# Fitting a helical minibinder to a 4Fe-4S binding protein

The target was a 4Fe-4S binding protein from Clostridia, possibly one domain of it. Its site posed a mixed chemical problem: cysteine-rich loops and short helices placed hydrophobic side chains beside charged groups and exposed backbone. A binder had to cover the greasy parts without stranding the polar ones.

Target sequence: MAFLIDSDKCIGCGACAFVCLFDVPVPTDENKLKYIIDIKNCLGCGQCEDVCPNNAIFPAPGHKRIAKVFIDQDKCIGCSICARVCVTKAPQGKVREPFTIDQSKCIQCGLCAAKCKHEAIIVEYLD

Starting binder, 83 residues: GSIEEVIEEAKKIAKKYGDREIIPGIAIIIAAVENGIKDPKEALKILKELAKGKNKEKIKRRLAKYVKKSNPKEIFKKLLKLL

The predicted pose of the binder on its target:
């Protein structure tokens, strides 16, 4: 799932790069006149769209924003990596027991899913 | 600290440095204070840290959690028009 930048609307302000936890948006050249998203590295959290002042950012055709992130209790081995990387400390649990995500703290950024080596974290997208 | 103090300091820093890289951070800080998410006194400290240019990555991570709840887009638009 990915977001794209409309070059005609982009003003080169860099807000998308500032908020991206994956450092995906980059300038198109050294002059920083426009930004571009490499779609292969984007997880679809939508924070870049939320901050774009000129509405240049949109979901790629057929793609949607992350709606929910949760942990499959049968697959989670309790390694705690999700809790260590989360910027809001939404994952809760004890080491060697399955973790759960506090939905009231989760910002649906997908960082924990990207770091989980056991594929225990499920990402649901908007319809 | 007060919301007005945060806004005045934010404008001063934006004008003095003219650095596009920190303007989104300034917008998030203002939005968080206006929404009651962040205490103005603490916001002034973060704002001054951002202006120094050190710990930029740490500050970005600290601010990321406020983006969704504070909705900084409109404040960012207003800040860009003032500059």
């Amino acid at each position: 799932m990915a977001f794209l930048i409309d070059s005609d609307k982009c003003i080169g302000c860099g807000a998308c790069a500032f908020v991206c936890l994956f450092d995906v948006p980059v300038p198109t050249d050294e002059n920083k006149l426009k930004y571009i998203i490499d779609i292969k590295n984007c997880l679809g959290c939508g924070q870049c769209e939320d901050v774009c002042p000129n509405n240049a950012i949109f979901p790629a055709p057929g793609h949607k924003r992350i709606a929910k992130v949760f942990i499959d209790q049968d697959k989670c081995i309790g390694c705690s990596i999700c809790a260590r990387v989360c910027v809001t400390k939404a994952p809760q649990g004890k080491v060697r027991e399955p973790f759960t995500i506090d939905q009231s703290k989760c910002i649906q950024c997908g960082l924990c899913a990207a770091k989980c080596k056991h594929e225990a974290i499920i990402v649901e997208y908007l319809d | 600290g007060s919301i007005e103090e945060v806004i005045e300091e934010a404008k001063k820093i934006a004008k003095k440095y003219g650095d596009r890289e920190i303007i989104p951070g300034i917008a998030i800080i203002i939005a968080a204070v206006e929404n009651g998410i962040k205490d103005p006194k603490e916001a002034l400290k973060i704002l001054k840290e951002l202006a120094k240019g050190k710990n930029k990555e740490k500050i970005k991570r600290r601010l990321a959690k406020y983006v969704k709840k504070s909705n900084p887009k409109e404040i960012f638009k207003k800040l860009l028009k003032l500059l």

All structures and binding effects here were computed, and none was measured. Each variant was built on and compared with the template, the best design up to that point. Target residues are always labelled "target"; all others belong to the binder.

## R61I and K65R

With R61I and K65R introduced, predicted affinity rose. On helix 4, R61 had only grazed the target, whereas I61 packed against target L21 and T88, a sensible setting for a branched hydrophobe. R65 kept the lysine's packing on target T88 and added a hydrogen bond to its backbone, despite lying near positive target K105. Either mutation could have helped, and the pair became the template.

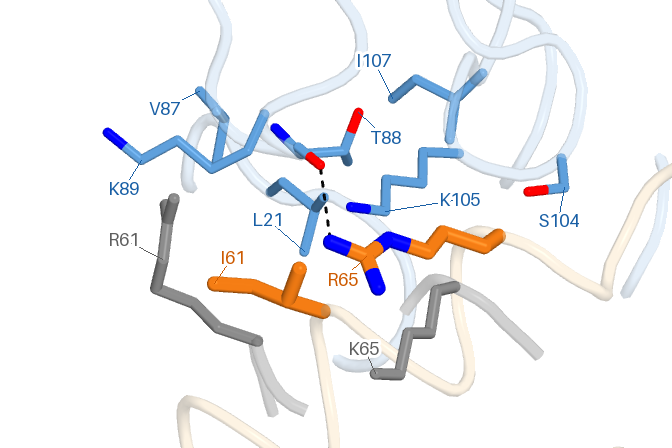
R61I and K65R near target L21, T88 and K105, with old side chains gray, new ones orange and target residues blue. Only one of the repeated predictions is pictured each time, with dashes for its possible hydrogen bonds; the text counts only contacts that most of the models share.

## I22V, G25E and R65M

Carrying I22V, G25E and R65M, the binder was predicted to bind far less readily, and no reliable pose emerged. Methionine could not supply R65's side-chain hydrogen bond to target T88. On helix 2, I22 had made no steady contact, while G25E put a charge where glycine had skimmed target F18.

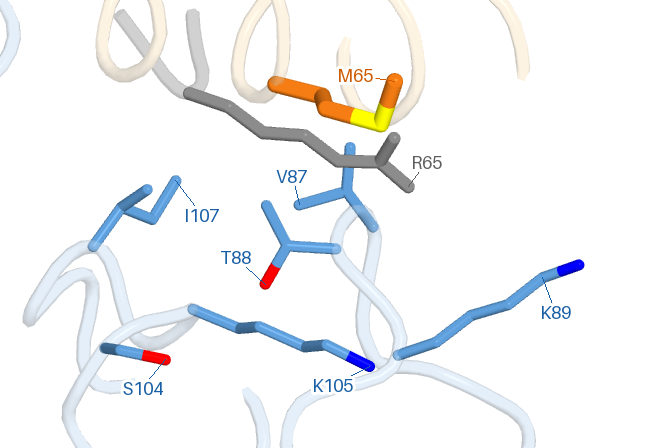
R65M beside target T88 and K105.

## I22L, K73R and F76Q

Predicted binding under I22L, K73R and F76Q was severely impaired, leaving the pose uncertain. On helix 5, F76 had covered target C13, A15 and P53, a nonpolar patch that glutamine plausibly suited poorly. K73R kept the charge near target N55, and I22L lay off the interface; their shares were unresolved.

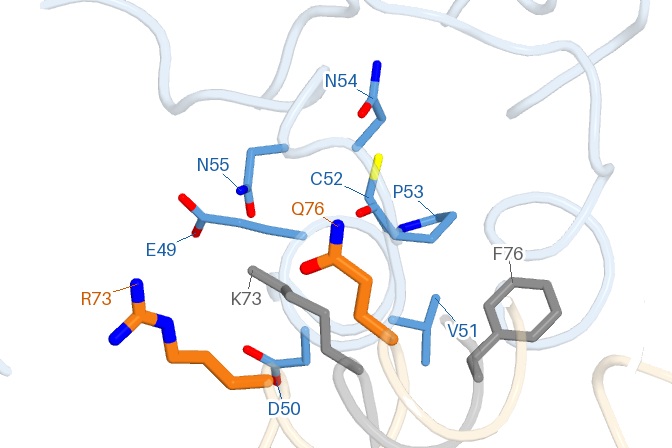
F76Q and K73R near target D50, P53 and N55, with the variant laid onto the template's pose.

## A64N and F76W

With A64N and F76W introduced, computed affinity fell sharply, without a dependable pose. A64 had sat against target L21, its backbone hydrogen-bonded to target Q47. Both mutations added bulk at existing contacts, so crowding was a reasonable guess.

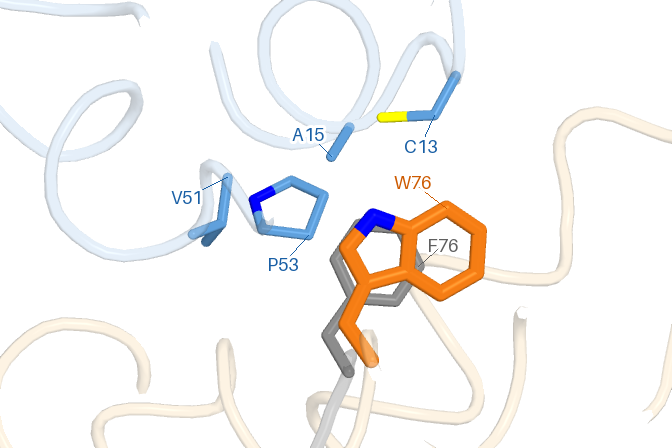
F76W beside target C13, A15 and P53.

## I61E, F76Y and K77L

Given I61E, F76Y and K77L, the binder was expected to bind less readily. Y76 retained the phenylalanine's partners, and L77 rested on target P53 as lysine had. E61, however, largely lost the packing on target L21 and T88, making a carboxylate beside leucine the likeliest liability.

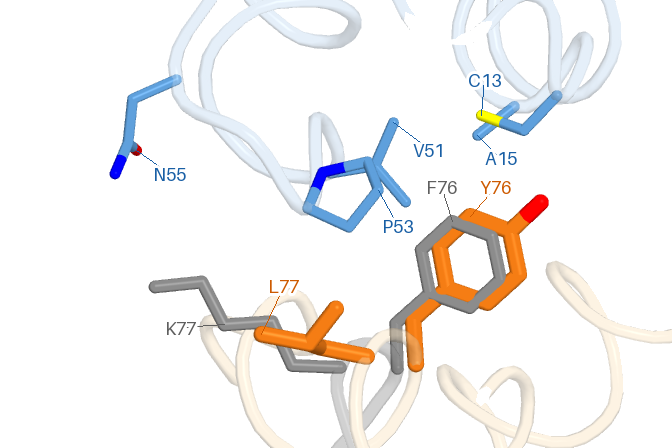
F76Y and K77L around target C13, A15 and P53.

## P24L, K60N and K69R

Modelled binding under P24L, K60N and K69R was badly impaired, and the binder could not be placed confidently. P24 had fitted against target A15 and F18, and K60 had also leaned on that ring. Leucine may have been too large or asparagine too short. K69 had only brushed target Q103 and S104.

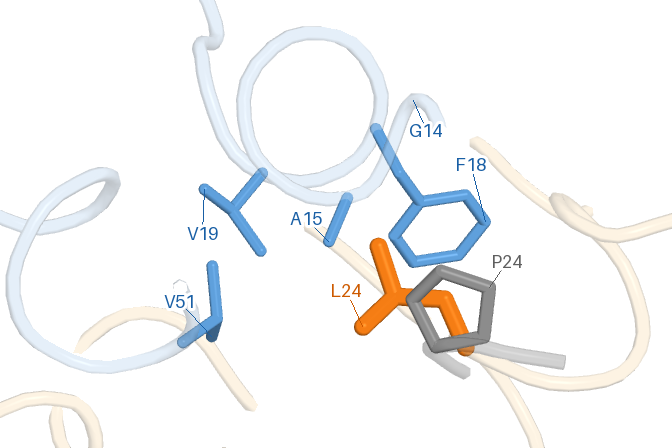
P24L near target A15 and F18, with the variant superimposed on the template's pose.

## K60H, K77A and L80Y

With K60H, K77A and L80Y introduced, predicted affinity dropped steeply and the pose was unresolved. Histidine lacked the long, flexible chain that K60 had laid on target F18. K77 and L80 had both touched target P53, and shrinking one while enlarging the other may have spoiled that fit.

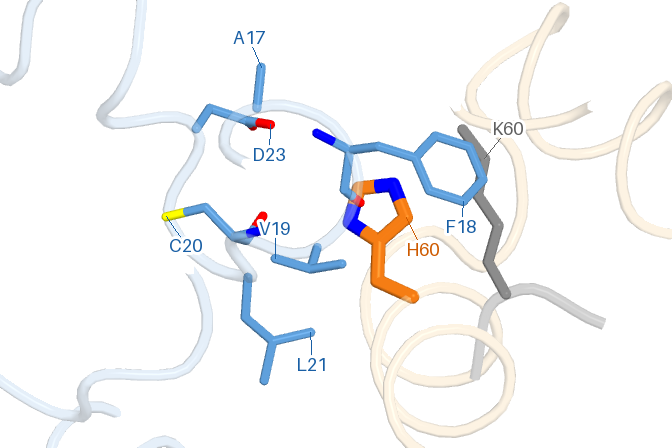
K60H beside target F18 and D23.

## I61V, K68I and K69Y

Bearing I61V, K68I and K69Y, the binder was predicted to bind much less readily, with no trustworthy pose. Isoleucine could not reproduce K68's hydrogen bond to the backbone of target I66. Valine offered less reach toward target L21, and tyrosine added bulk near target S104.

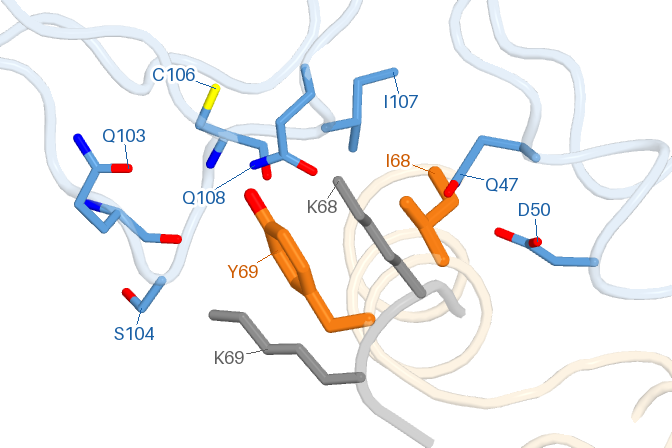
K68I and K69Y near target S104 and Q108, with the variant laid onto the template's pose.

## P24M, K60L and A64Q

Computed binding under P24M, K60L and A64Q was heavily impaired, and no convincing pose was found. Two compact residues, facing target F18 and L21 respectively, had grown, while position 60 had lost its charge. Added hydrophobicity around target F18 was apparently not enough.

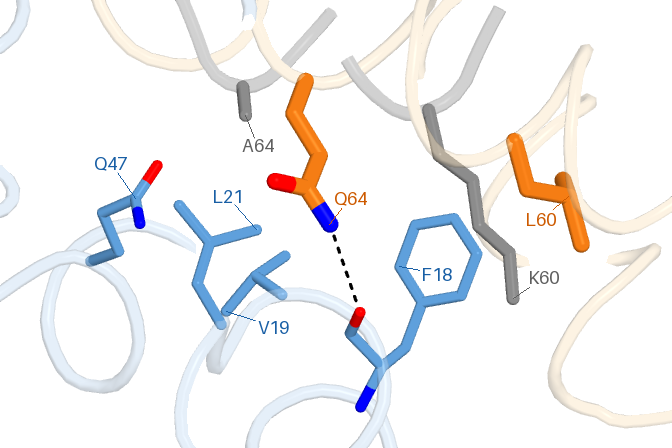
A64Q and K60L near target F18, L21 and Q47.

## K60R, K69R and K77R

With K60R, K69R and K77R introduced, predicted affinity rose. R60 still packed on target F18, but also formed a salt bridge with target D23 and hydrogen bonds to the backbone of target A17, F18 and C20. Arginine's broad guanidinium group is well suited to such clustered carbonyls. R69 and R77 reached the backbone of target S104 and P53, respectively. All three mutations entered the template, with the credit undivided.

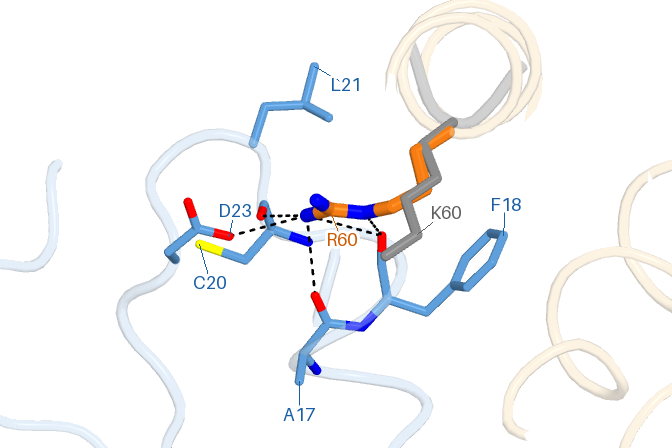
K60R among target A17, F18, C20 and D23.

## R60K and I61L

Carrying R60K and I61L, the binder was expected to bind far less readily. K60 kept the salt bridge and ring packing, but of the backbone bonds only that to target A17 survived. L61 hardly reached target L21, and R65 shifted its hydrogen bond from target T88 to V87. Conserving charge and hydrophobicity did not seem to conserve fit.

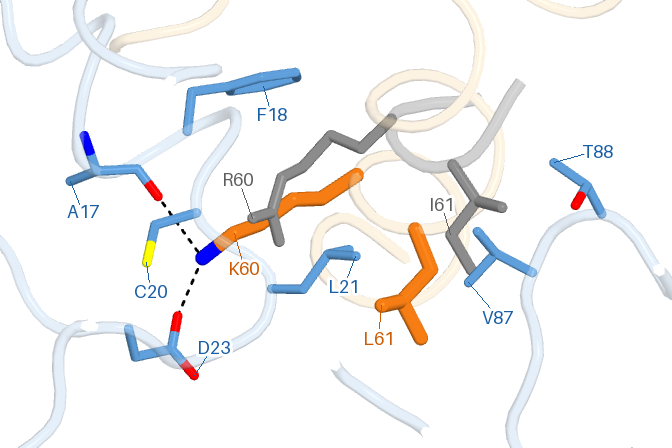
R60K and I61L near target A17, L21, D23 and T88.

## E21S and R60M

Predicted binding under E21S and R60M was greatly impaired, with the pose in doubt. E21 had only grazed target F18 in this template. The more obvious suspect was methionine, which could replace neither R60's backbone bonds nor its pairing with target D23.

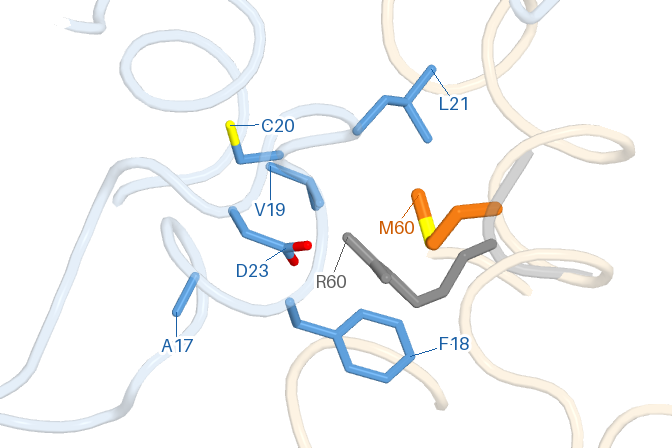
R60M beside target F18, C20 and D23.

## K68R, K73R and F76V

With K68R, K73R and F76V introduced, modelled affinity rose. R68 kept the backbone bond to target C45, traded target I107 for I66, and packed on target Q108 instead of hydrogen-bonding to it. R73 gave up target C52 and N55 for packing on target D50 and V51 and a salt bridge with that aspartate.

V76 touched only target P53, but L80 now reached target C13, perhaps compensating for the smaller side chain. An aromatic at 76 was thus dispensable in this combination, which became the template.

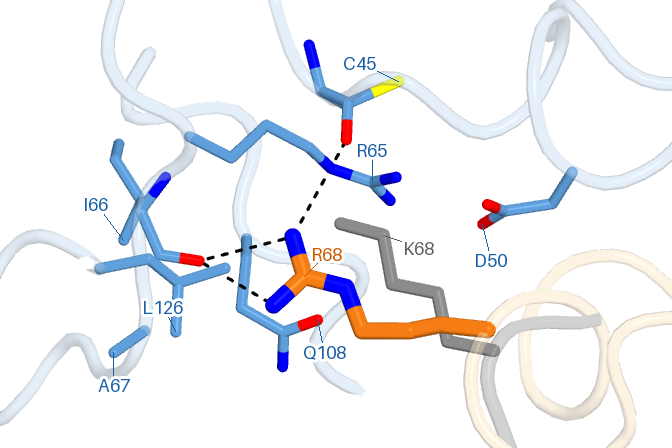
K68R near target C45, I66 and Q108.

## I23A and R73K

Given I23A and R73K, the binder was predicted to bind much less readily. K73 held none of the arginine's contacts steadily, and I61 came away from target L21 and T88. Neither residue at 23 had steady target contact, so alanine may have acted indirectly, by loosening the binder's own packing.

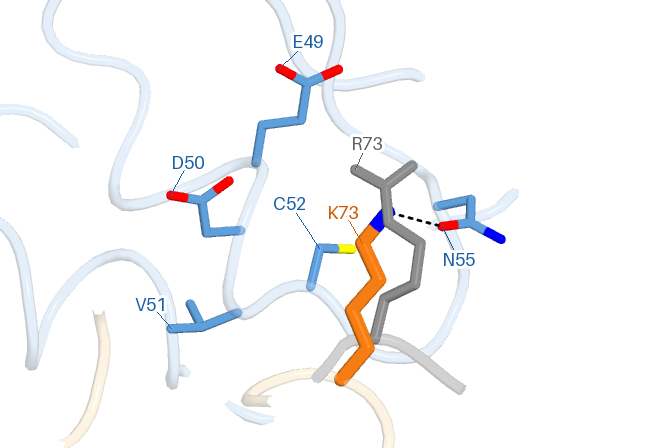
R73K near target E49, D50 and V51.

## I61R and R73K

Computed binding under I61R and R73K was strongly impaired. R61 swapped the packing on target L21 and T88 for contacts with target V85 and V87. K73 lost the salt bridge but stayed on target D50 and V51 and bonded to target N55, which pointed more toward position 61.

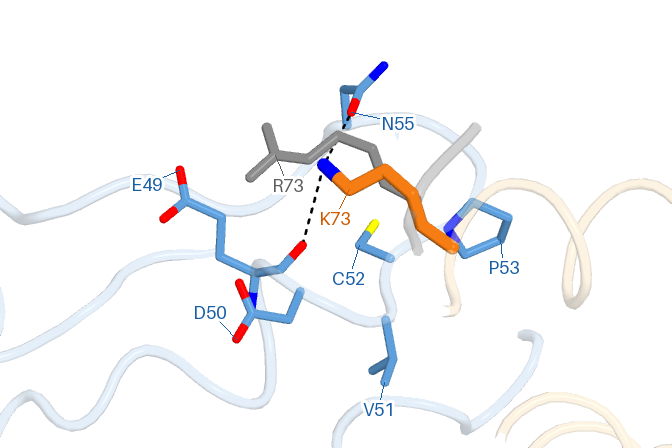
R73K beside target D50, V51 and N55.

## P24A, K38M and R73K

With P24A, K38M and R73K introduced, predicted affinity held roughly steady, and the template was kept. A24 preserved the packing on target A15 and F18, and loop position 38 stayed off the interface. K73 again exchanged the salt bridge for a bond to target N55, while I61 and R65 lost their packing on target T88. Lysine was tolerable here, suggesting that its companion mutations had contributed to the two preceding losses.

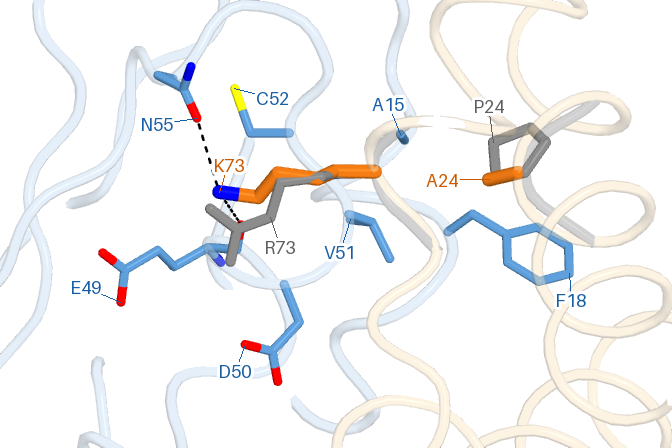
R73K and P24A near target A15, F18, D50 and N55.

## E21D, V67I and R73E

Bearing E21D, V67I and R73E, the binder was expected to bind far less readily, and had no credible pose. R73E put a negative charge by target E49 and D50, making repulsion plausible. E21D also shortened the salt-bridge partner of target K32, and V67I added bulk against target Q47 and D50.

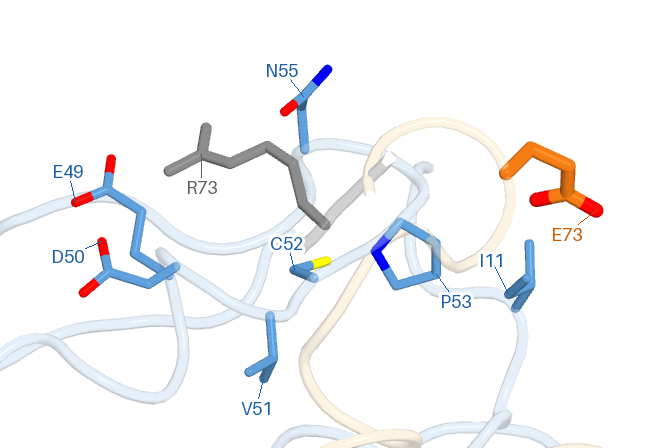
R73E near target E49 and D50, with the variant laid onto the template's pose.

## What this target wants

The best design carried K60R, R61I, K65R, K68R, K69R, K73R, F76V and K77R. It had a confidently modelled interface and was predicted to bind far better than the start.

Final sequence: GSIEEVIEEAKKIAKKYGDREIIPGIAIIIAAVENGIKDPKEALKILKELAKGKNKEKIRIRLARYVRRSNPREIVRKLLKLL

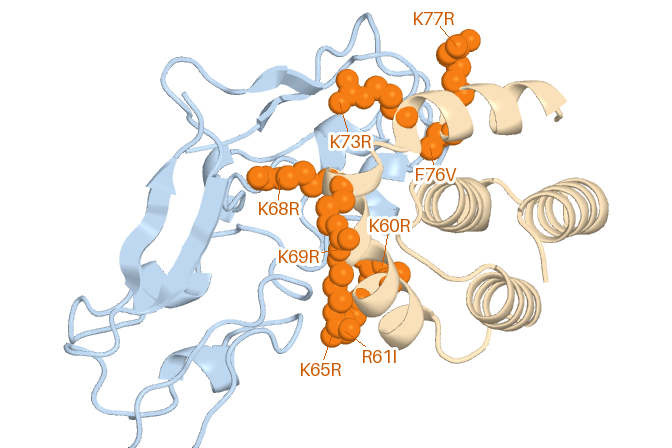
The final complex, with target pale blue, binder pale orange and side chains changed from the start as orange spheres.

The predictions favored long, positive hydrogen-bond donors facing target carbonyls and acids: arginine at 60 by target D23, arginines at 65 and 68 along the loops, and arginine or lysine at 73 by target D50. They also favored closely fitted hydrophobes, notably isoleucine at 61 on target L21, compact residues at 24 and 64, and V76 and L80 with R77's aliphatic stem around target P53. I28 and L63 covered target F18 from the outset.

The predictions argued against extra bulk at 24 or 64, charge at 61, an acid at 73, uncharged residues at 60, 65 or 68, and trimming I23. Because mutations always came in groups, these preferences remained inferences.